Biochemist: The target is a bacterial type II toxin-antitoxin system toxin of the RelE/ParE family.

Target sequence: MIKFEVVLQTQPKKYYQKVDSKTAKTLEKCFGDLEDNPFYKPGKIKRMKGRVKLFRYTLNGLRVVYEVSVENKKVGVLLIGPRGDIYKKI

Starting binder sequence: MSAFARILLEFAREFKEKHGLSPKDKHLRGMVKYAVDMMRDDLSSATEKRAAREFLREFGITEEDLKNL

Co-folded model of the target and the binder:
Amino acid sequence: MIKFEVVLQTQPKKYYQKVDSKTAKTLEKCFGDLEDNPFYKPGKIKRMKGRVKLFRYTLNGLRVVYEVSVENKKVGVLLIGPRGDIYKKI
Amino acid sequence: MSAFARILLEFAREFKEKHGLSPKDKHLRGMVKYAVDMMRDDLSSATEKRAAREFLREFGITEEDLKNL
């Protein structure tokens, strides 16, 4: 069974290291979901408008922006942050 | 077959087989929609569009199916 490898860029790595343990566990579930299927998770995964390779995974008040590299079997997490302002920081 | 089409096809077929799904199942629709969006995006290269089209053909997604995506 093909699995994708989740790789965090600098901002998401630092963000993940700084969150409390409850939030870290939620993010770890997110990463596991992305390893299993980065294209579909009801209520959580949506494609970002205007960028076909970009997706978002929504957590309670947080969003995880990632891209999928099918050729390399990788999910690159680009940004983690609060839902309201995350797109302004991209 | 491009690496994109080969890998996505293998993933989609393994997922479909493991779960006994039809090509229209929503778990497979995410992969199909990704390929359709790649095929239709003006920013996609000709190589990417061809690879996406190749995946859709090999996975059995017809032109009629595409009318609703």

Structural biologist: Every structure and effect described here is a computed prediction, with no binding measurements behind it.

Biochemist: Is predicted binding up, down or flat after D25->S?

Structural biologist: Flat. Binder position 25 lies in a loop, and neither aspartate nor serine keeps a steady contact with the target. Removing the negative charge apparently matters little so far from the interface, and the starting design remains the reference.

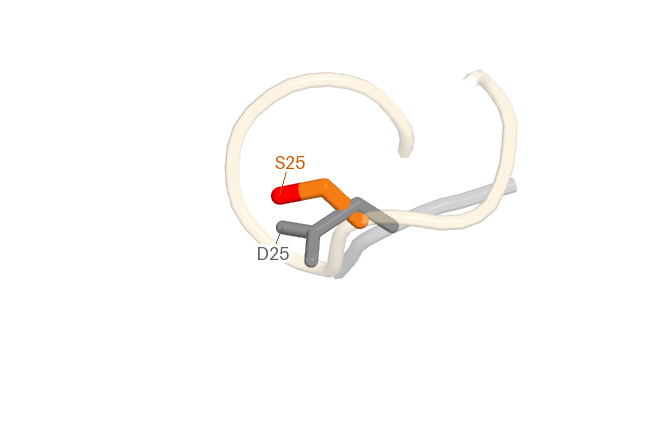
Close-up of D25->S, with no target residue near enough to draw; throughout the close-ups, old side chains are gray, new ones orange and target residues blue. The close-ups each come from a single predicted structure, whose polar contacts are dashed; the discussion ignores those that don't recur across predictions.

Biochemist: What is the net effect on modelled binding of E14->Q/F15->M/D41->H?

Structural biologist: A net gain. In helix 1, Q14 keeps the hydrogen bond that E14 makes to the backbone of target I2, stays against target M1 and now also rests on I2. Next door, F15 lies against target M1, whereas M15 only grazes target N37. Loop residue H41 meets target V52 as D41 does, while binder D37 loses its contact with that valine.

Two acidic groups beside hydrophobic side chains are gone, which may make those spots easier to bury, but no single replacement can take the credit. This variant becomes the reference.

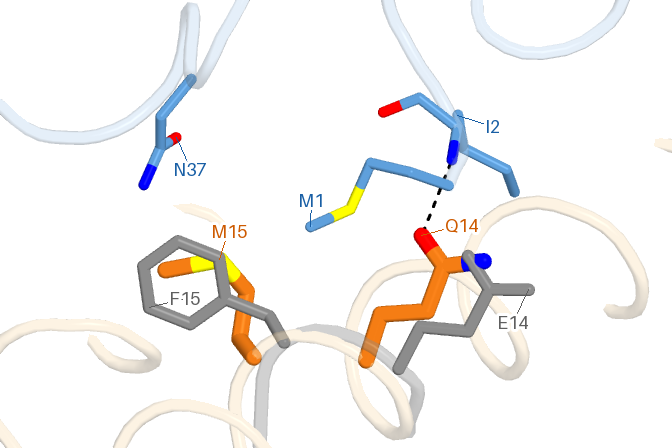
Close-up of E14->Q and F15->M with target M1, I2 and N37.

Biochemist: Does F11->Q sacrifice predicted binding strength?

Structural biologist: Yes, heavily, and the binder can no longer be placed reliably on the target. In the reference, the F11 ring projects from helix 1 and nestles among target I2, F4, N37 and F39. That patch is mostly hydrophobic, and a flexible, polar glutamine probably cannot stand in for a broad nonpolar ring. We keep F11.

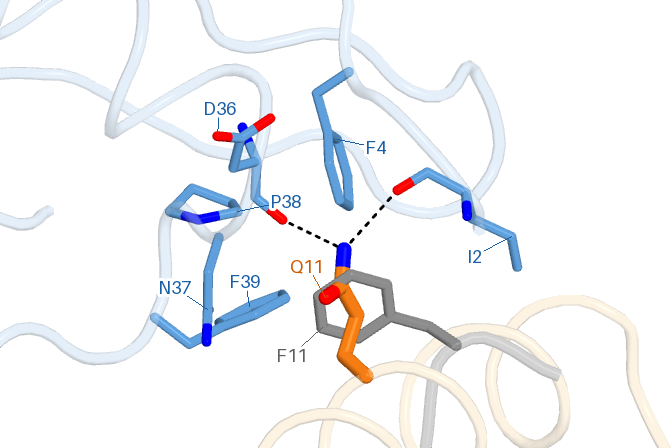
Close-up of F11->Q with target I2, F4, D36, N37, P38 and F39.

Biochemist: Does Q14->L/R29->Y improve recognition of the target in the prediction?

Structural biologist: No, recognition is predicted to be far worse, with no dependable bound structure. Binder R29 is a loop residue without a steady target contact, while Q14 hydrogen bonds to the backbone of target I2. Leucine has no polar group on its side chain, which makes it the likelier cause, though the tyrosine may contribute. Neither is retained.

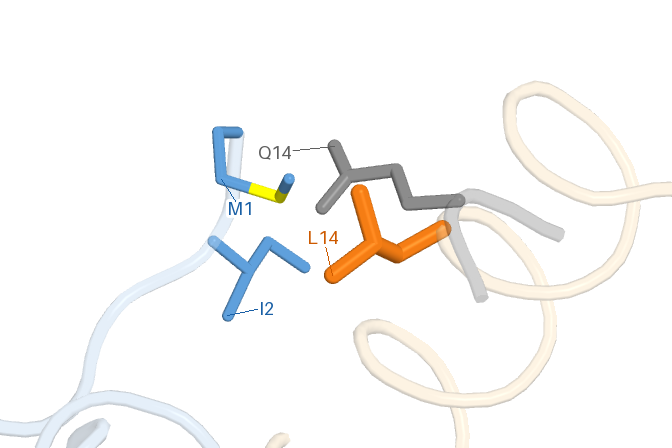
Close-up of Q14->L with target M1 and I2, the variant laid onto the earlier design's pose.

Biochemist: Is the computed effect of F4->I/Q14->N on affinity positive, negative or null?

Structural biologist: Strongly negative, and the binding mode becomes uncertain. Binder F4, early in helix 1, covers target V70 and E71, and isoleucine offers a smaller, branched surface. Asparagine keeps the amide of Q14 but is one methylene shorter, so it may not reach the target I2 backbone. Either could be responsible, and the reference stands.

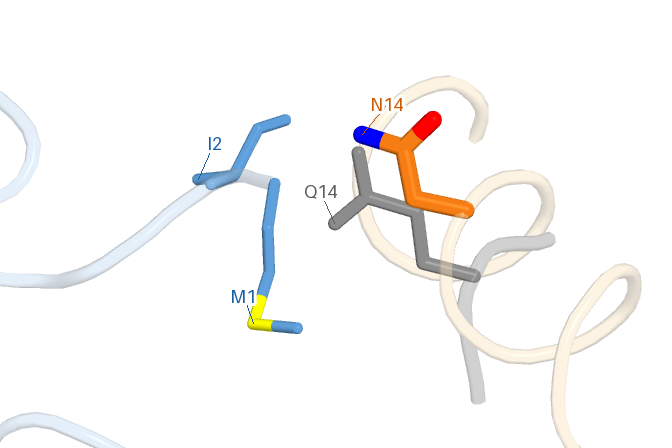
Close-up of Q14->N with target M1 and I2.

Biochemist: Is I7->V expected to increase affinity?

Structural biologist: No, essentially no change is expected. From helix 1, I7 touches target V70, E71 and K73. The shorter valine still reaches V70 and K73 but lets go of E71, suggesting that this contact is dispensable here. With nothing gained, I7 stays.

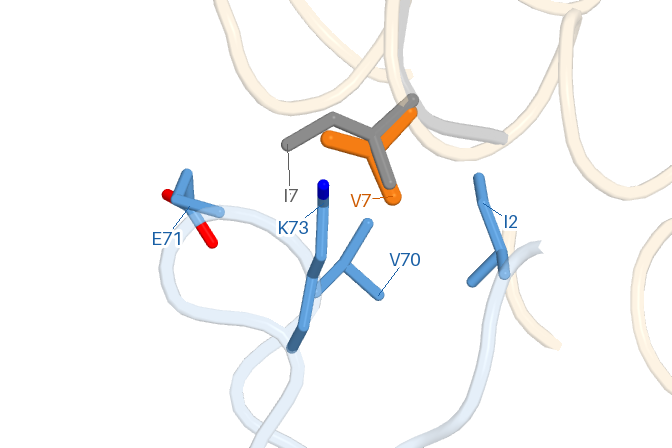
Close-up of I7->V with target I2, V70, E71 and K73.

Biochemist: After F11->Y/E48->M, does modelled binding go up, go down or stay flat?

Structural biologist: It goes far down, and no trustworthy complex emerges. Tyrosine preserves the ring at position 11 but brings a hydroxyl to the largely nonpolar site around target I2, F4 and F39. Meanwhile, methionine cannot form the salt bridge that E48, in helix 3, makes with target K53. The two costs cannot be separated, and both replacements are dropped.

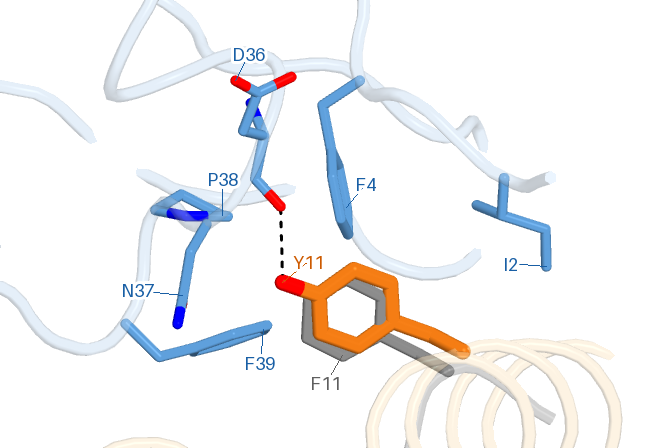
Close-up of F11->Y with target I2, F4, D36, N37, P38 and F39.

Biochemist: What net change in predicted binding comes from Y34->D?

Structural biologist: A large net loss, leaving the binder without a well-defined position. In the reference, Y34 extends from helix 2 onto the rings of target F39 and F55. Aspartate removes that aromatic surface and puts a charge against hydrophobic side chains. Since this is the only replacement, it points to Y34 as another anchor alongside F11, and the tyrosine stays.

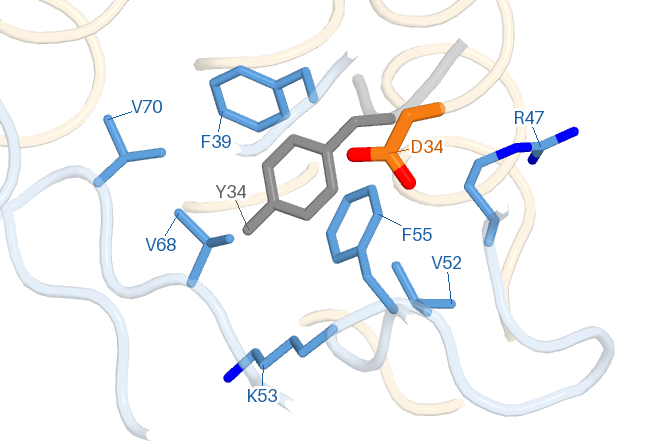
Close-up of Y34->D with target F39, R47, V52, K53, F55, V68 and V70, the variant laid onto the earlier design's pose.

Biochemist: Is any modelled binding strength given up with K26->M/G30->L/M31->K?

Structural biologist: Yes, a great deal, and the arrangement of the complex is left in doubt. In the reference loop, K26 leans on target Y40 and G30 just brushes target F39. M31, in helix 2, also lies against F39. Leucine might crowd that ring or strain a loop suited to glycine, and lysine at 31 would put a charge beside it. The blame cannot be assigned, and the reference is unchanged.

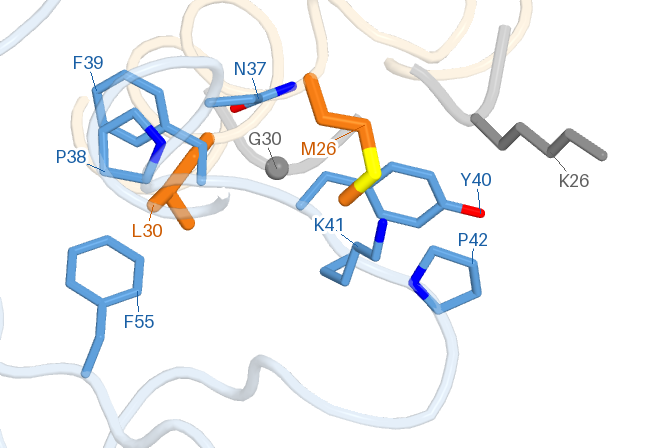
Close-up of G30->L and K26->M with target N37, P38, F39, Y40, K41, P42 and F55, the variant laid onto the earlier design's pose.

Biochemist: Is the target predicted to be better recognized with Q14->W?

Structural biologist: No, much more poorly, and the prediction offers no convincing placement. Q14 fits against target M1 and I2 while hydrogen bonding to the I2 backbone, and a bulky, rigid indole presumably cannot reproduce that geometry. Together with the leucine and asparagine variants, this suggests that the site needs both a polar tip and the reach of glutamine or glutamate. Q14 is kept.

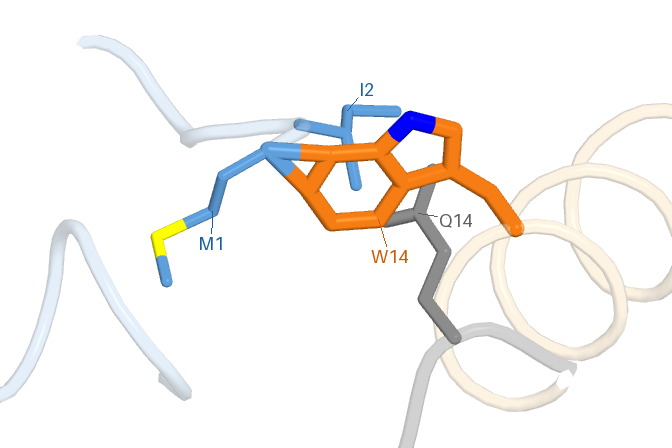
Close-up of Q14->W with target M1 and I2.

Biochemist: Does F11->E/H41->Q have a positive, negative or null effect on predicted affinity?

Structural biologist: A sharply negative one, with no credible docked structure. Glutamate brings a charge to the hydrophobic patch that F11 fills, and glutamine replaces the histidine ring beside target V52. Since F11->Q is so damaging alone, losing the phenylalanine is probably explanation enough, and we learn little about position 41. Neither replacement goes forward.

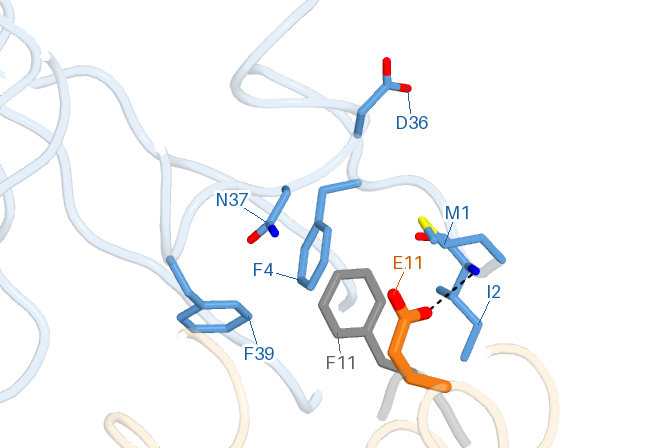
Close-up of F11->E with target M1, I2, F4, D36, N37 and F39.

Biochemist: Should we expect higher affinity from H27->F/G30->L?

Structural biologist: No, a large decrease is expected, and the bound orientation is unresolved. Both loop residues make only glancing contacts in the reference, H27 with target N37 and Y40, and G30 with target F39. G30->L has now appeared in two variants that fare very badly, which hints that the position needs glycine's small size or flexibility, although it never changes alone. The reference holds.

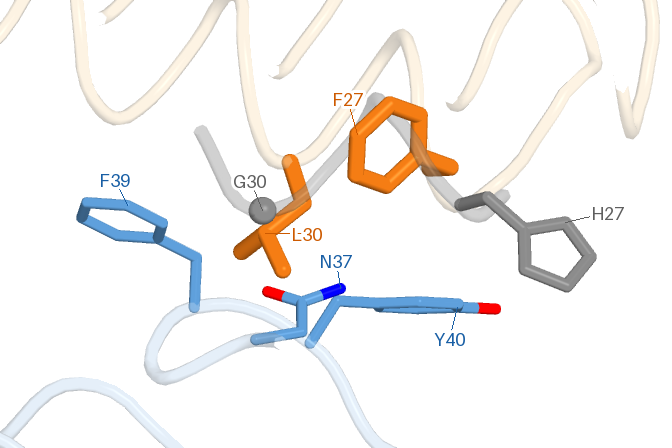
Close-up of H27->F and G30->L with target N37, F39 and Y40.

Biochemist: Which way does computed binding move with H27->I/D37->Y?

Structural biologist: Down, though the complex still forms in the model. I27 settles against target Y40, which H27 only skims. In helix 2, Y37 lies along target R47 and V52, but the salt bridge between D37 and R47 is gone. A plausible reading is that the extra nonpolar contact does not repay the lost charge pair, though the isoleucine could carry its own cost. We keep H27 and D37.

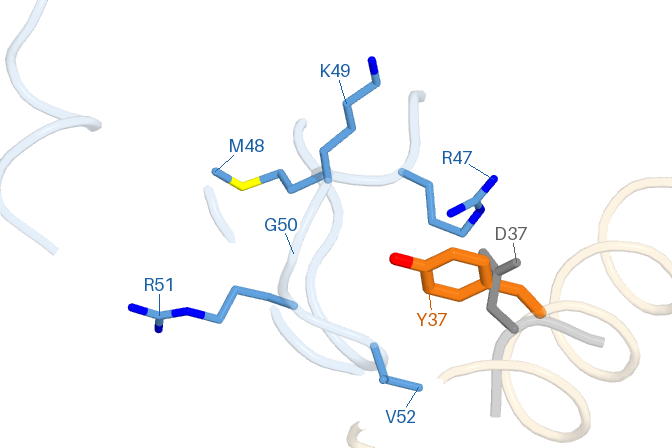
Close-up of D37->Y with target R47, M48, K49, G50, R51 and V52.

Biochemist: On balance, what does A3->V/F4->Y do to predicted binding?

Structural biologist: It gives a net loss. Both positions are in helix 1 of the binder, and their partners do not change: V3 touches target E71 like A3, and Y4 covers target V70 and E71 like F4. The contacts therefore do not explain the decline. Valine's lower helix propensity or the added hydroxyl might matter, and neither replacement is adopted.

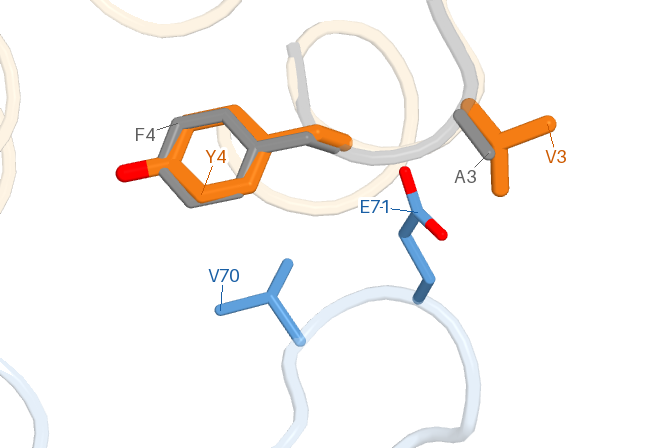
Close-up of F4->Y and A3->V with target V70 and E71.

Biochemist: Does L43->T cost any binding strength in the model?

Structural biologist: No, predicted strength improves. L43 is a loop residue with no steady target contact, and T43 comes only lightly against target V52, while binder M38 loses its contact with that valine. Those small shifts hardly account for the gain. Perhaps a smaller, polar side chain suits the loop's shape better. This variant is the new reference.

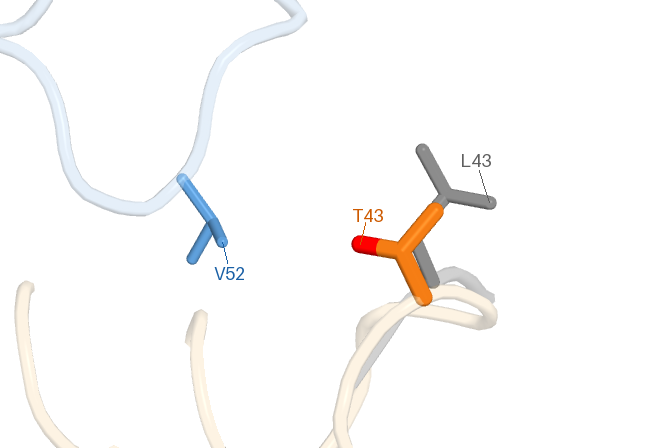
Close-up of L43->T with target V52.

Biochemist: Does D25->S/M31->P confer better modelled recognition?

Structural biologist: Yes, it improves. S25, like D25, stays clear of the target. P31 only grazes target F39, where M31 sits firmly against it, and binder H27 loses its contact with target Y40. In exchange, binder Y34 and M38 both gain contact with target V52.

Proline is often comfortable at the beginning of a helix and may help seat helix 2. D25->S alone made no difference earlier, so the proline is the likelier source, though that comparison involved a different reference. Both replacements are kept.

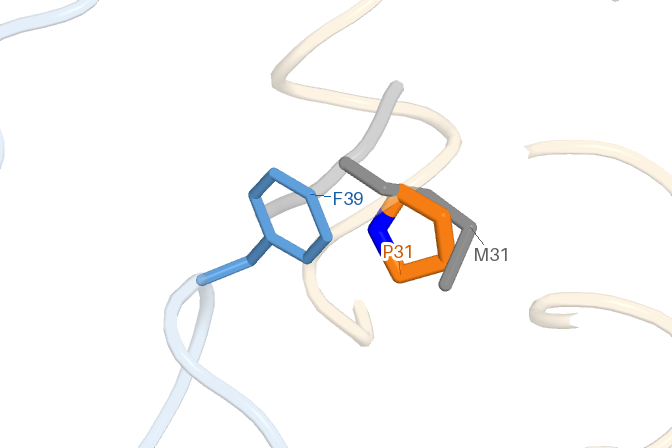
Close-up of M31->P with target F39.

Biochemist: Which design is best overall?

Structural biologist: That last variant, which carries E14->Q/F15->M/D25->S/M31->P/D41->H/L43->T. It is predicted to bind far better than the starting design, and its interface is modelled with confidence.

Final binder sequence: MSAFARILLEFARQMKEKHGLSPKSKHLRGPVKYAVDMMRHDTSSATEKRAAREFLREFGITEEDLKNL

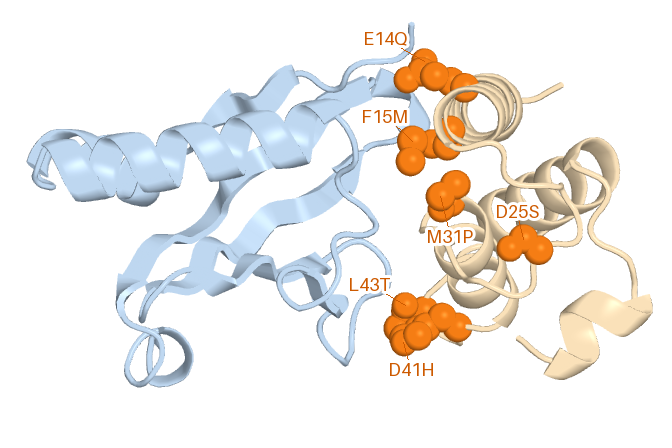
The whole final complex, with the target in pale blue, the binder in pale orange and side chains that differ from the start as orange spheres.

Biochemist: So what does this target want from a binder?

Structural biologist: The predictions favor two aromatic anchors around target F39. Binder F11 fills the patch it forms with target I2, F4 and N37, while binder Y34 spans target F39, V52, K53, F55 and V70. Binder F4, I7 and L8 add hydrophobic cover over target V70, with valine tolerated at 7. Binder M38 and H41 rest against target V52.

Around that core, the predictions favor glutamine at binder position 14, hydrogen bonding to the target I2 backbone. They also favor keeping binder D37 and E48 paired with target R47 and K53, although neither acid is changed alone. Threonine at 43 helps, and proline at 31 probably does, despite their slight contact with the target.

The clearest things to avoid are a polar or charged replacement for either aromatic anchor and a bulky ring at 14. With less certainty, the predictions also argue against a shorter or purely nonpolar side chain at 14, leucine in place of G30, and giving up a salt bridge for extra hydrophobic surface.